The target is a phage tail assembly protein from Chloroflexota.

Target sequence: MPPASLDPNPTKIMYEFEFTLPWGYQDEYGYLHQTGRMRLATARDEIEAWQELQNSNQAYLPIILLTKVVTQLGTIPAHLLGPQVFENLYAADMAYLSEMYLQLNSPPEATAA

Starting minibinder sequence: SEYELPEELRRFRGPSFRILIWQKERLREAEAEAARTGDTAAAERARRQFDSQVRFNERELGDRPEFREFLRLLLAA

Co-folded model of the target and the binder:
């Protein structure tokens, strides 16, 4: 069985990944924001998101998660990059970010062969 | 899925590989749809997304032999 130590420093792989939204978010000033960044989620992020969800519909969980892990969207100031931005994404953009989140944060699949 | 990449790419583990596999699969889907319909807008967008992600990952990982081998296989697929 080959040892996992053959991986070059896997804990130092990228923590943050760039994305480009299919449609983009148009802010209240008319500027279009398409490119952003998403960091890897931690267990703390997910625990806090469930706690914050409380009485809300479970469909709101992705909004909370994306608010925690999306670190940049276009030129939107970080303090304005809150849940209302993600609530107002086009559905295709929301689906894209949700899929990206899963690709980045799902456990590795075991290799059978 | 008919757009799934070769199994040999699955041995590369971690988010930096997985994101590129996913985006290449989306690109192949969009290109097939463009070939069927003649409407290239989605394929062009998917190409830009894939190319941008390759550049982003290459900036961070380009000096690593595992990533270079992965990228060679990914681009050949």
């Amino acid at each position: 069985m080959p040892p996992a130590s053959l991986d070059p420093n896997p804990t130092k792989i990228m923590y943050e990944f760039e994305f480009t939204l299919p449609w983009g978010y148009q802010d209240e000033y008319g500027y279009l924001h398409q490119t952003g960044r998403m960091r890897l989620a931690t267990a703390r992020d997910e625990i806090e998101a469930w706690q914050e969800l409380q009485n809300s519909n479970q469909a709101y969980l992705p909004i909370i998660l994306l608010t925690k892990v999306v670190t940049q969207l276009g030129t939107i100031p970080a303090h304005l990059l809150g849940p209302q931005v993600f609530e107002n994404l086009y559905a295709a953009d929301m689906a894209y970010l949700s899929e990206m989140y899963l690709q980045l944060n799902s456990p590795p699949e075991a290799t059978a062969a | 899925s008919e757009y799934e990449l070769p199994e040999e790419l699955r041995r590369f583990r971690g988010p930096s590989f997985r994101i590129l596999i996913w985006q290449k699969e989306r690109l192949r889907e969009a290109e097939a749809e463009a070939a069927r319909t003649g409407d290239t807008a989605a394929a062009e967008r998917a190409r830009r997304q894939f190319d941008s992600q390759v550049r982003f990952n290459e900036r961070e990982l380009g000096d690593r032999p595992e990533f270079r081998e992965f990228l060679r296989l990914l681009l050949a697929a």

All structures and binding effects described here are predicted by computation, and none has been measured.

## Trial 1: Phe56Gln + Leu61Gln + Glu66Arg

In binder helix 3, Phe56 packs against target Met14, Glu16, Phe17, Glu18 and Arg37, and Leu61 against Met14. Glu66, in helix 4, has no lasting target contact.

The variant is predicted to bind more tightly and becomes the running best. Gln56 still meets target Met14, Phe17 and Glu18 and adds hydrogen bonds to the backbone of Glu16 and Glu18. Gln61 stays on Met14, Arg66 makes no steady contact, and binder Arg59 gains a salt bridge to target Glu18. An amide plausibly suits this strand's backbone better than a phenyl ring, though the mutations cannot be credited separately.

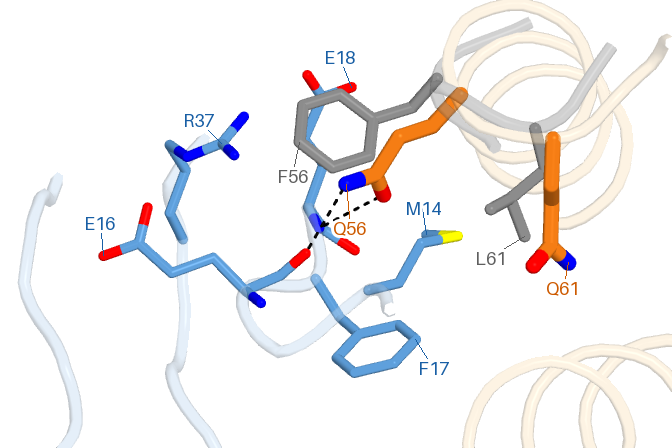
Phe56Gln and Leu61Gln near target Met14, Glu16, Phe17, Glu18 and Arg37, with old side chains gray, new ones orange and target residues blue. The close-ups each come from a single predicted structure, whose polar contacts are dashed; only those that persist from model to model count as bonds in the text.

## Trial 2: Gln56Asn

Binder Gln56 hydrogen-bonds to the target strand at Glu16 and Glu18.

With asparagine, predicted binding is weaker. Asn56 only grazes target Met14, Glu16 and Arg37, probably because its amide, one methylene shorter, falls short of the backbone. Binder Gln49 gains contacts with target residues 18 to 20, but both it and binder Gln23 lose theirs with target Tyr96.

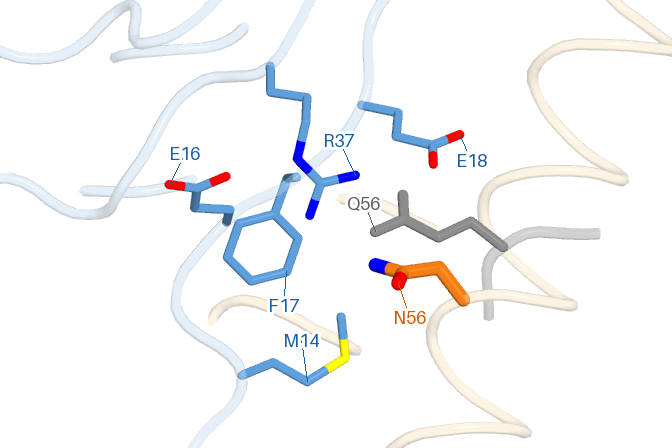
Gln56Asn beside target Met14, Glu16, Phe17, Glu18 and Arg37.

## Trial 3: Gln56Arg

Besides its hydrogen bonds, binder Gln56 packs against target Met14, Phe17 and Glu18.

Arginine scores far below the running best, and no reliable complex is predicted. Despite the nearby target glutamates, it may be too long, and it cannot accept a hydrogen bond as an amide can.

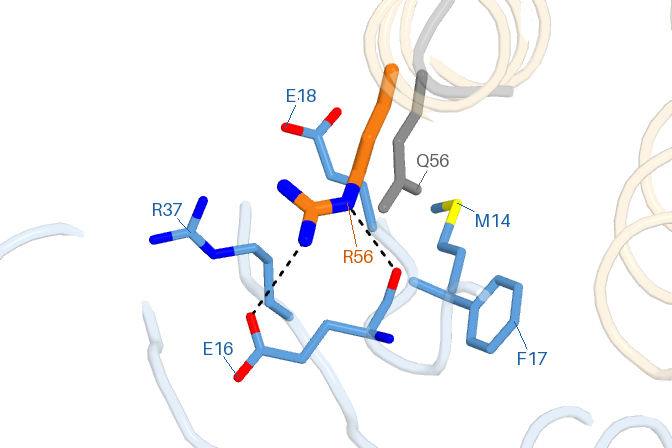
Gln56Arg with target Met14, Glu16, Phe17, Glu18 and Arg37.

## Trial 4: Ser16His + Asn57Ser

Ser16, in binder helix 2, touches target Met14 and Phe17. Asn57, in helix 3, also lies against Met14.

The pair is predicted to diminish binding greatly, leaving the binder's placement uncertain. Both mutations alter the surroundings of target Met14, but the contacts do not explain the loss.

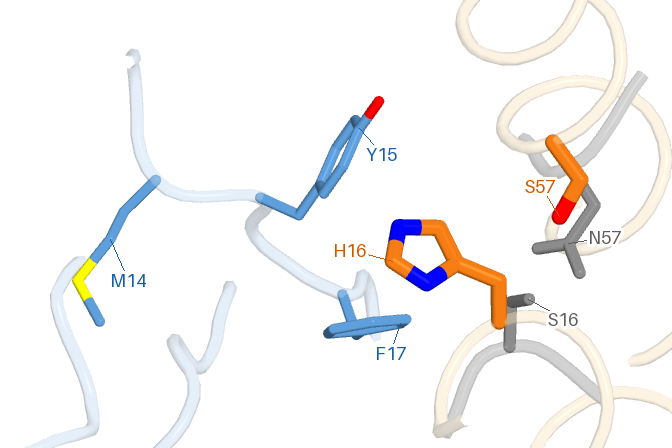
Ser16His and Asn57Ser near target Met14, Tyr15 and Phe17.

## Trial 5: Arg18Gln + Trp22Phe + Gln23Val

These helix 2 residues face a target helix. Binder Arg18 hydrogen-bonds to the backbone of target Gln103 and Ser106, Trp22 rests on Tyr96, Glu99, Met100 and Gln103, and Gln23 hydrogen-bonds to Tyr96.

Predicted binding is much weaker, with no trustworthy binding mode. Every replacement is smaller, and valine's side chain cannot hydrogen-bond, so several anchors may be lost together.

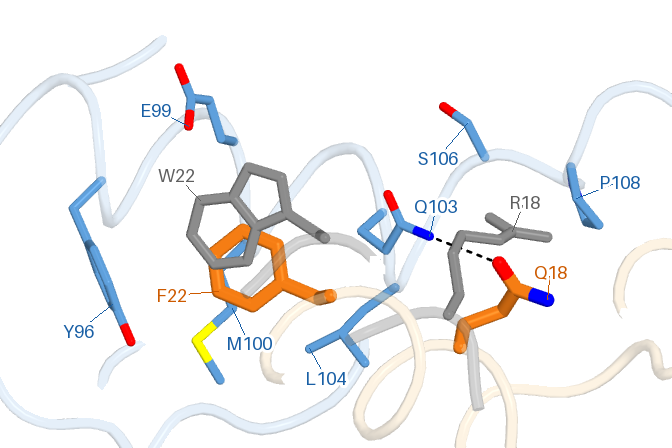
Trp22Phe and Arg18Gln facing target Tyr96, Glu99, Met100, Gln103 and Ser106.

## Trial 6: Asn57Ser

Binder Asn57 packs against target Met14.

Alone, this mutation is predicted to boost binding, and it joins the running best. Ser57 hardly reaches Met14. Binder Gln61 moves from Met14 to target Lys12, hydrogen-bonding to its backbone, and binder Glu60 forms a salt bridge with the same lysine, while binder Ser16 loosens from target Phe17. The smaller side chain may let helix 3 settle toward the Lys12 loop.

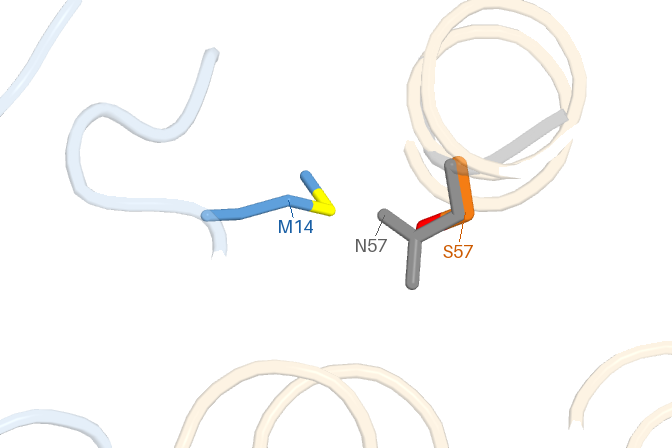
Asn57Ser next to target Met14.

## Trial 7: Trp22Glu + Arg45Leu + Gln49Leu

Binder Trp22 covers the target helix from Tyr96 to Gln103. In helix 3, Arg45 contacts target Pro22, while Gln49 hydrogen-bonds to the backbone of target Thr20 and touches Tyr96.

The variant is predicted to bind far more weakly and cannot be placed with confidence. Exchanging a broad ring for a negative charge near target Glu99 could contribute, as could losing the Gln49 amide.

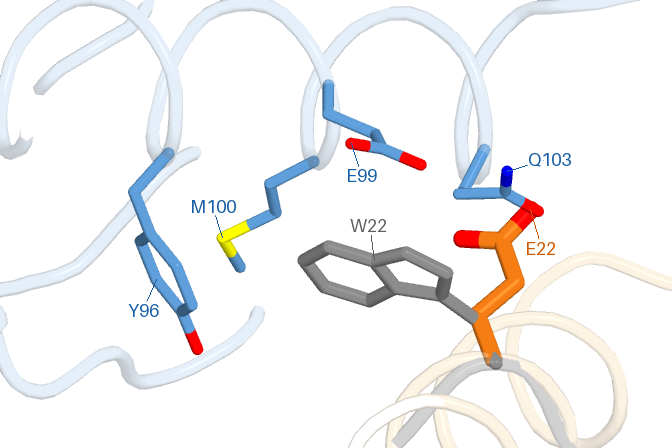
Trp22Glu against target Tyr96, Glu99, Met100 and Gln103.

## Trial 8: Gln23Ser + Gln49Leu + Ser57Val

Binder Gln23 and Gln49 hydrogen-bond to target Tyr96 and Thr20, respectively, and Ser57 brushes target Met14.

This combination scores well below the running best, and the binder shifts position. Ser23 has no stable contact, Leu49 lies on target Glu18 and Phe19, and Val57 skims target Phe17. Binder Pro15 leaves target Phe17 and Leu104. The lost hydrogen bonds may have helped hold the binder in register.

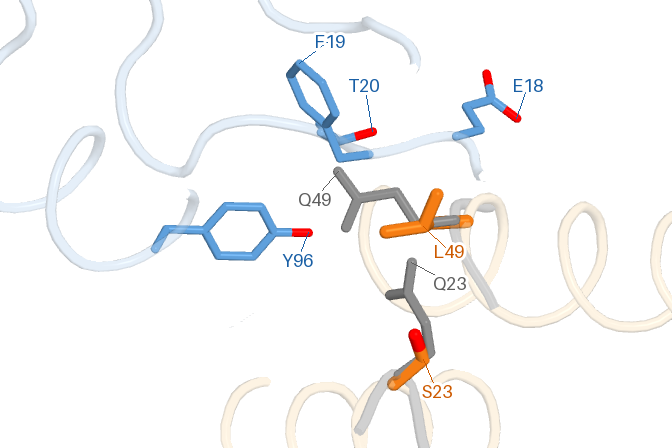
Gln49Leu and Gln23Ser with target Glu18, Phe19, Thr20 and Tyr96.

## Trial 9: Ser16Ile + Arg18His + Gln49Leu

Binder Ser16 lightly touches target Lys12, Met14 and Phe17. Arg18 lies on target Gln103 and hydrogen-bonds to the backbone of Ser106 and Pro107, and Gln49 to that of Thr20.

A large drop in predicted binding follows, and no dependable complex emerges. Histidine probably lacks arginine's reach, but the cause is unresolved, since Leu49 recurs from other weak variants.

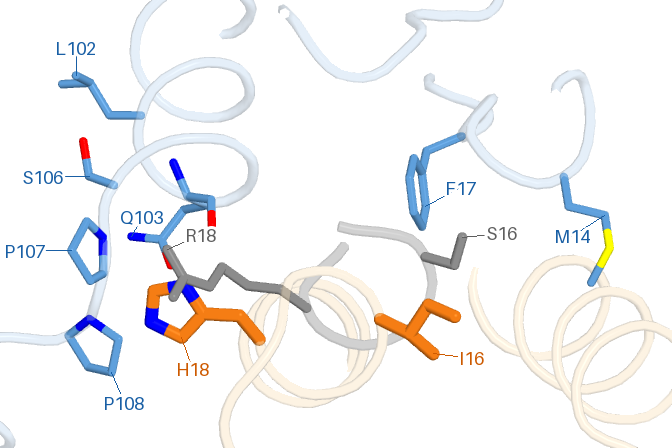
Arg18His and Ser16Ile near target Met14, Phe17, Gln103, Ser106 and Pro107.

## Trial 10: Arg64Ile + Pro65Leu

Arg64, in a binder loop, contacts target Asn9, Thr11 and Lys12 and hydrogen-bonds to the backbone of Pro10. Binder Pro65 starts helix 4 and touches Asn9.

The pair scores far below the running best, with the docking left uncertain. Nonpolar side chains may suit this polar target loop poorly, and removing proline could loosen the binder's turn.

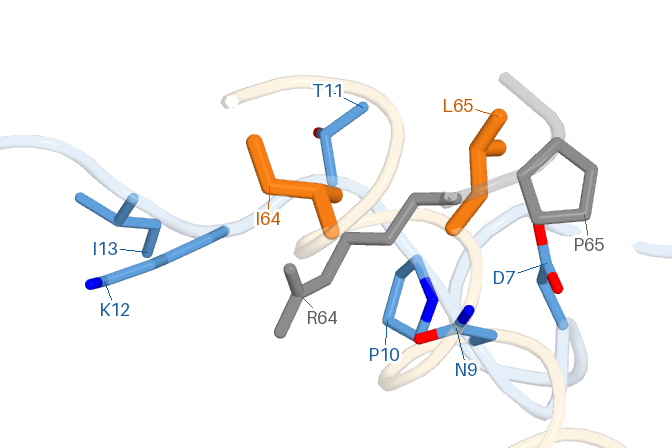
Arg64Ile and Pro65Leu along target Asn9, Pro10, Thr11 and Lys12.

## Trial 11: Ser16His + Gln23Glu

Binder Ser16 makes only glancing contact with target Lys12, Met14 and Phe17, and Gln23 hydrogen-bonds to target Tyr96.

Predicted binding is stronger, and both mutations are carried forward. His16 hydrogen-bonds to target Thr11 and packs against Met14 and Phe17, apparently filling space that serine left open. Glu23 keeps the bond to Tyr96 and also packs against it. Trial 4 combined His16 and Ser57 as well, differing only in having Gln23, so glutamate seems important in this background, and histidine cannot be credited alone.

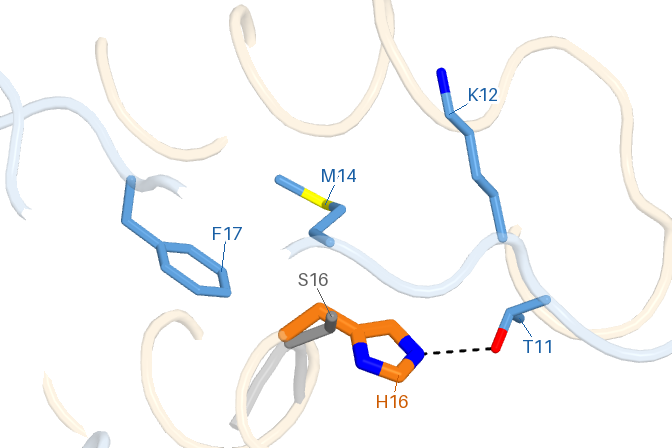
Ser16His among target Thr11, Lys12, Met14 and Phe17.

## Trial 12: Glu23Asp

Binder Glu23 both leans on and hydrogen-bonds to target Tyr96.

Aspartate is predicted to diminish binding sharply. Asp23 scarcely touches the tyrosine, and binder Gln56 loses contact with target Met14. The charge is unchanged, so shorter reach is the likely cause.

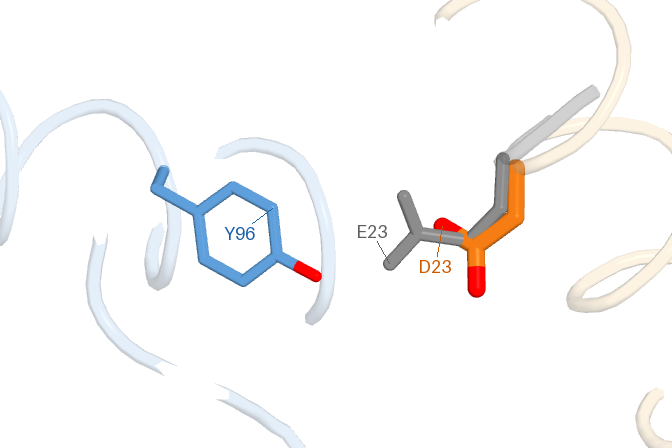
Glu23Asp beside target Tyr96.

## Trial 13: Trp22Tyr + Gln56Leu + Arg64Tyr

Binder Trp22 sits on the target helix around Met100, Gln56 hydrogen-bonds to the strand at Glu16 and Glu18, and Arg64 contacts target Thr11 and Lys12.

The variant is predicted to bind much more weakly, without a credible bound arrangement. Leucine cannot make the Gln56 hydrogen bonds, and tyrosine offers less surface than tryptophan, but with separate patches altered the blame cannot be assigned.

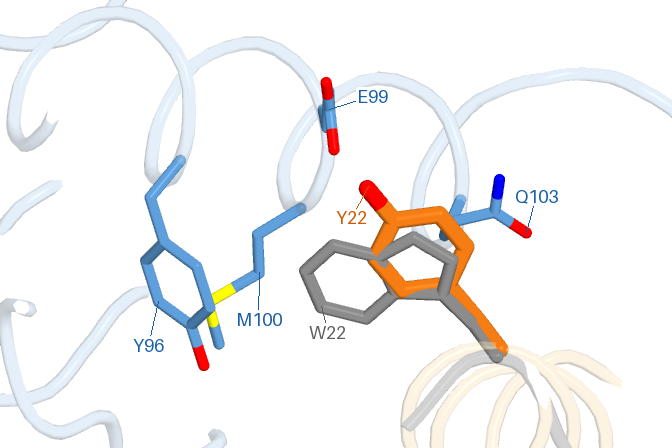
Trp22Tyr facing target Tyr96, Glu99, Met100 and Gln103.

## Trial 14: Phe17Leu

The binder's Phe17, in helix 2, packs against target Thr11.

Leucine scores far below the running best and makes no persistent target contact. The ring may be needed to reach the loop or to brace the binder's own fold, as the lost contact alone hardly explains so large an effect.

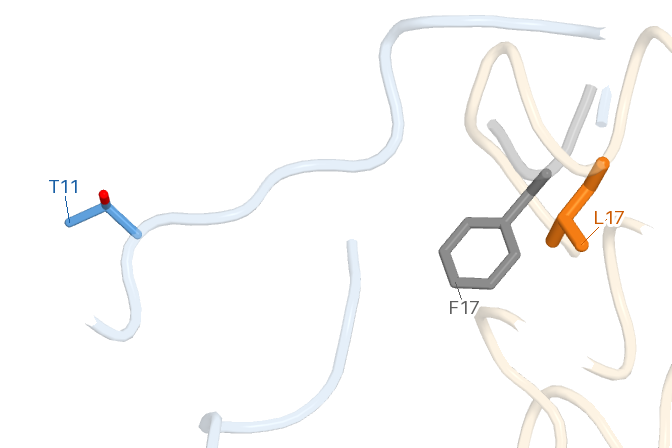
Binder Phe17Leu near target Thr11.

## Trial 15: Gln49Leu

Binder Gln49 hydrogen-bonds to the backbone of target Thr20 and packs against Thr20 and Tyr96.

With this mutation isolated, predicted binding is much weaker. Leu49 lies on target Glu18 and Phe19, as in trial 8. Farther away, binder His16 loses target Thr11 and Met14, and binder Phe17 loses Thr11. The amide probably helps position the whole binder, and its loss may have contributed to trials 7, 8 and 9.

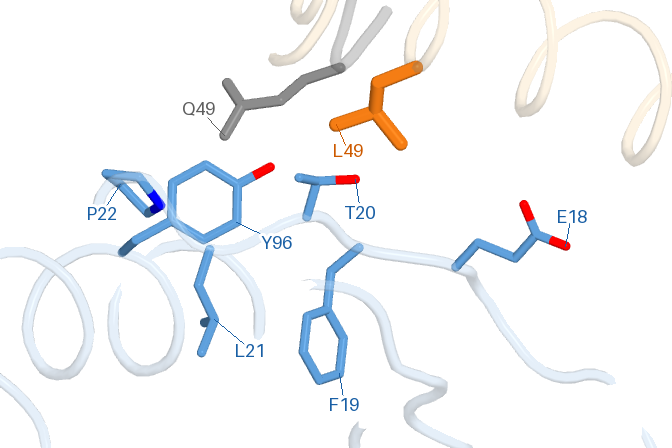
Gln49Leu with target Glu18, Phe19, Thr20 and Tyr96.

## Trial 16: Glu60Lys + Pro65Met + Phe67Gln

Binder Glu60 forms a salt bridge with target Lys12 and touches Met14. In helix 4, Pro65 contacts target Asn9 and Phe67 grazes Thr11.

These mutations are predicted to diminish binding greatly, and no convincing complex results. Lys60 would put like charges together at target Lys12, and the other changes may unsettle helix 4.

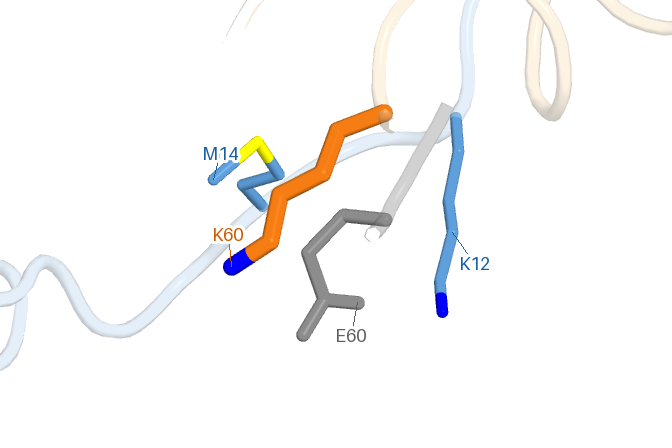
Glu60Lys near target Lys12 and Met14.

## What the predictions favor

The overall best is the trial 11 design, carrying Ser16His + Gln23Glu + Phe56Gln + Asn57Ser + Leu61Gln + Glu66Arg. It is predicted to bind far more tightly than the start, through a confidently modelled interface.

Final sequence: SEYELPEELRRFRGPHFRILIWEKERLREAEAEAARTGDTAAAERARRQFDSQVRQSEREQGDRPRFREFLRLLLAA

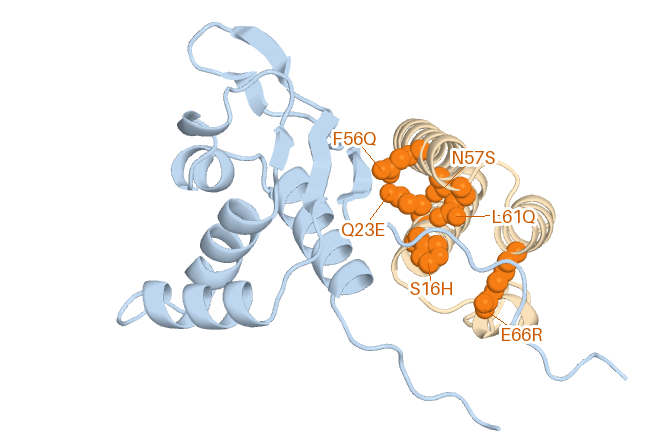
The final complex, with the target pale blue, the binder pale orange and side chains that differ from the start as orange spheres.

The predictions favor a nonpolar center surrounded by polar side chains of suitable length. Binder Pro15 and Ile19, never varied, cover target Phe17 and Leu104. Binder Trp22 and Arg18 hold the target helix through broad packing and backbone hydrogen bonds, although both were replaced only in combinations.

Single mutations give the firmest guidance: glutamines at binder positions 49 and 56 for the target backbone from Glu16 to Thr20, a glutamate at 23 that reaches target Tyr96, phenylalanine at 17 and a small serine at 57. Around target Thr11 and Lys12, the best model uses binder His16, Glu60, Gln61 and Arg64.

The predictions disfavor shortening binder residue 23 or 56, arginine at 56, and leucine at 17 or 49. Less certainly, they argue against a positive charge facing target Lys12 and against replacing binder Pro65.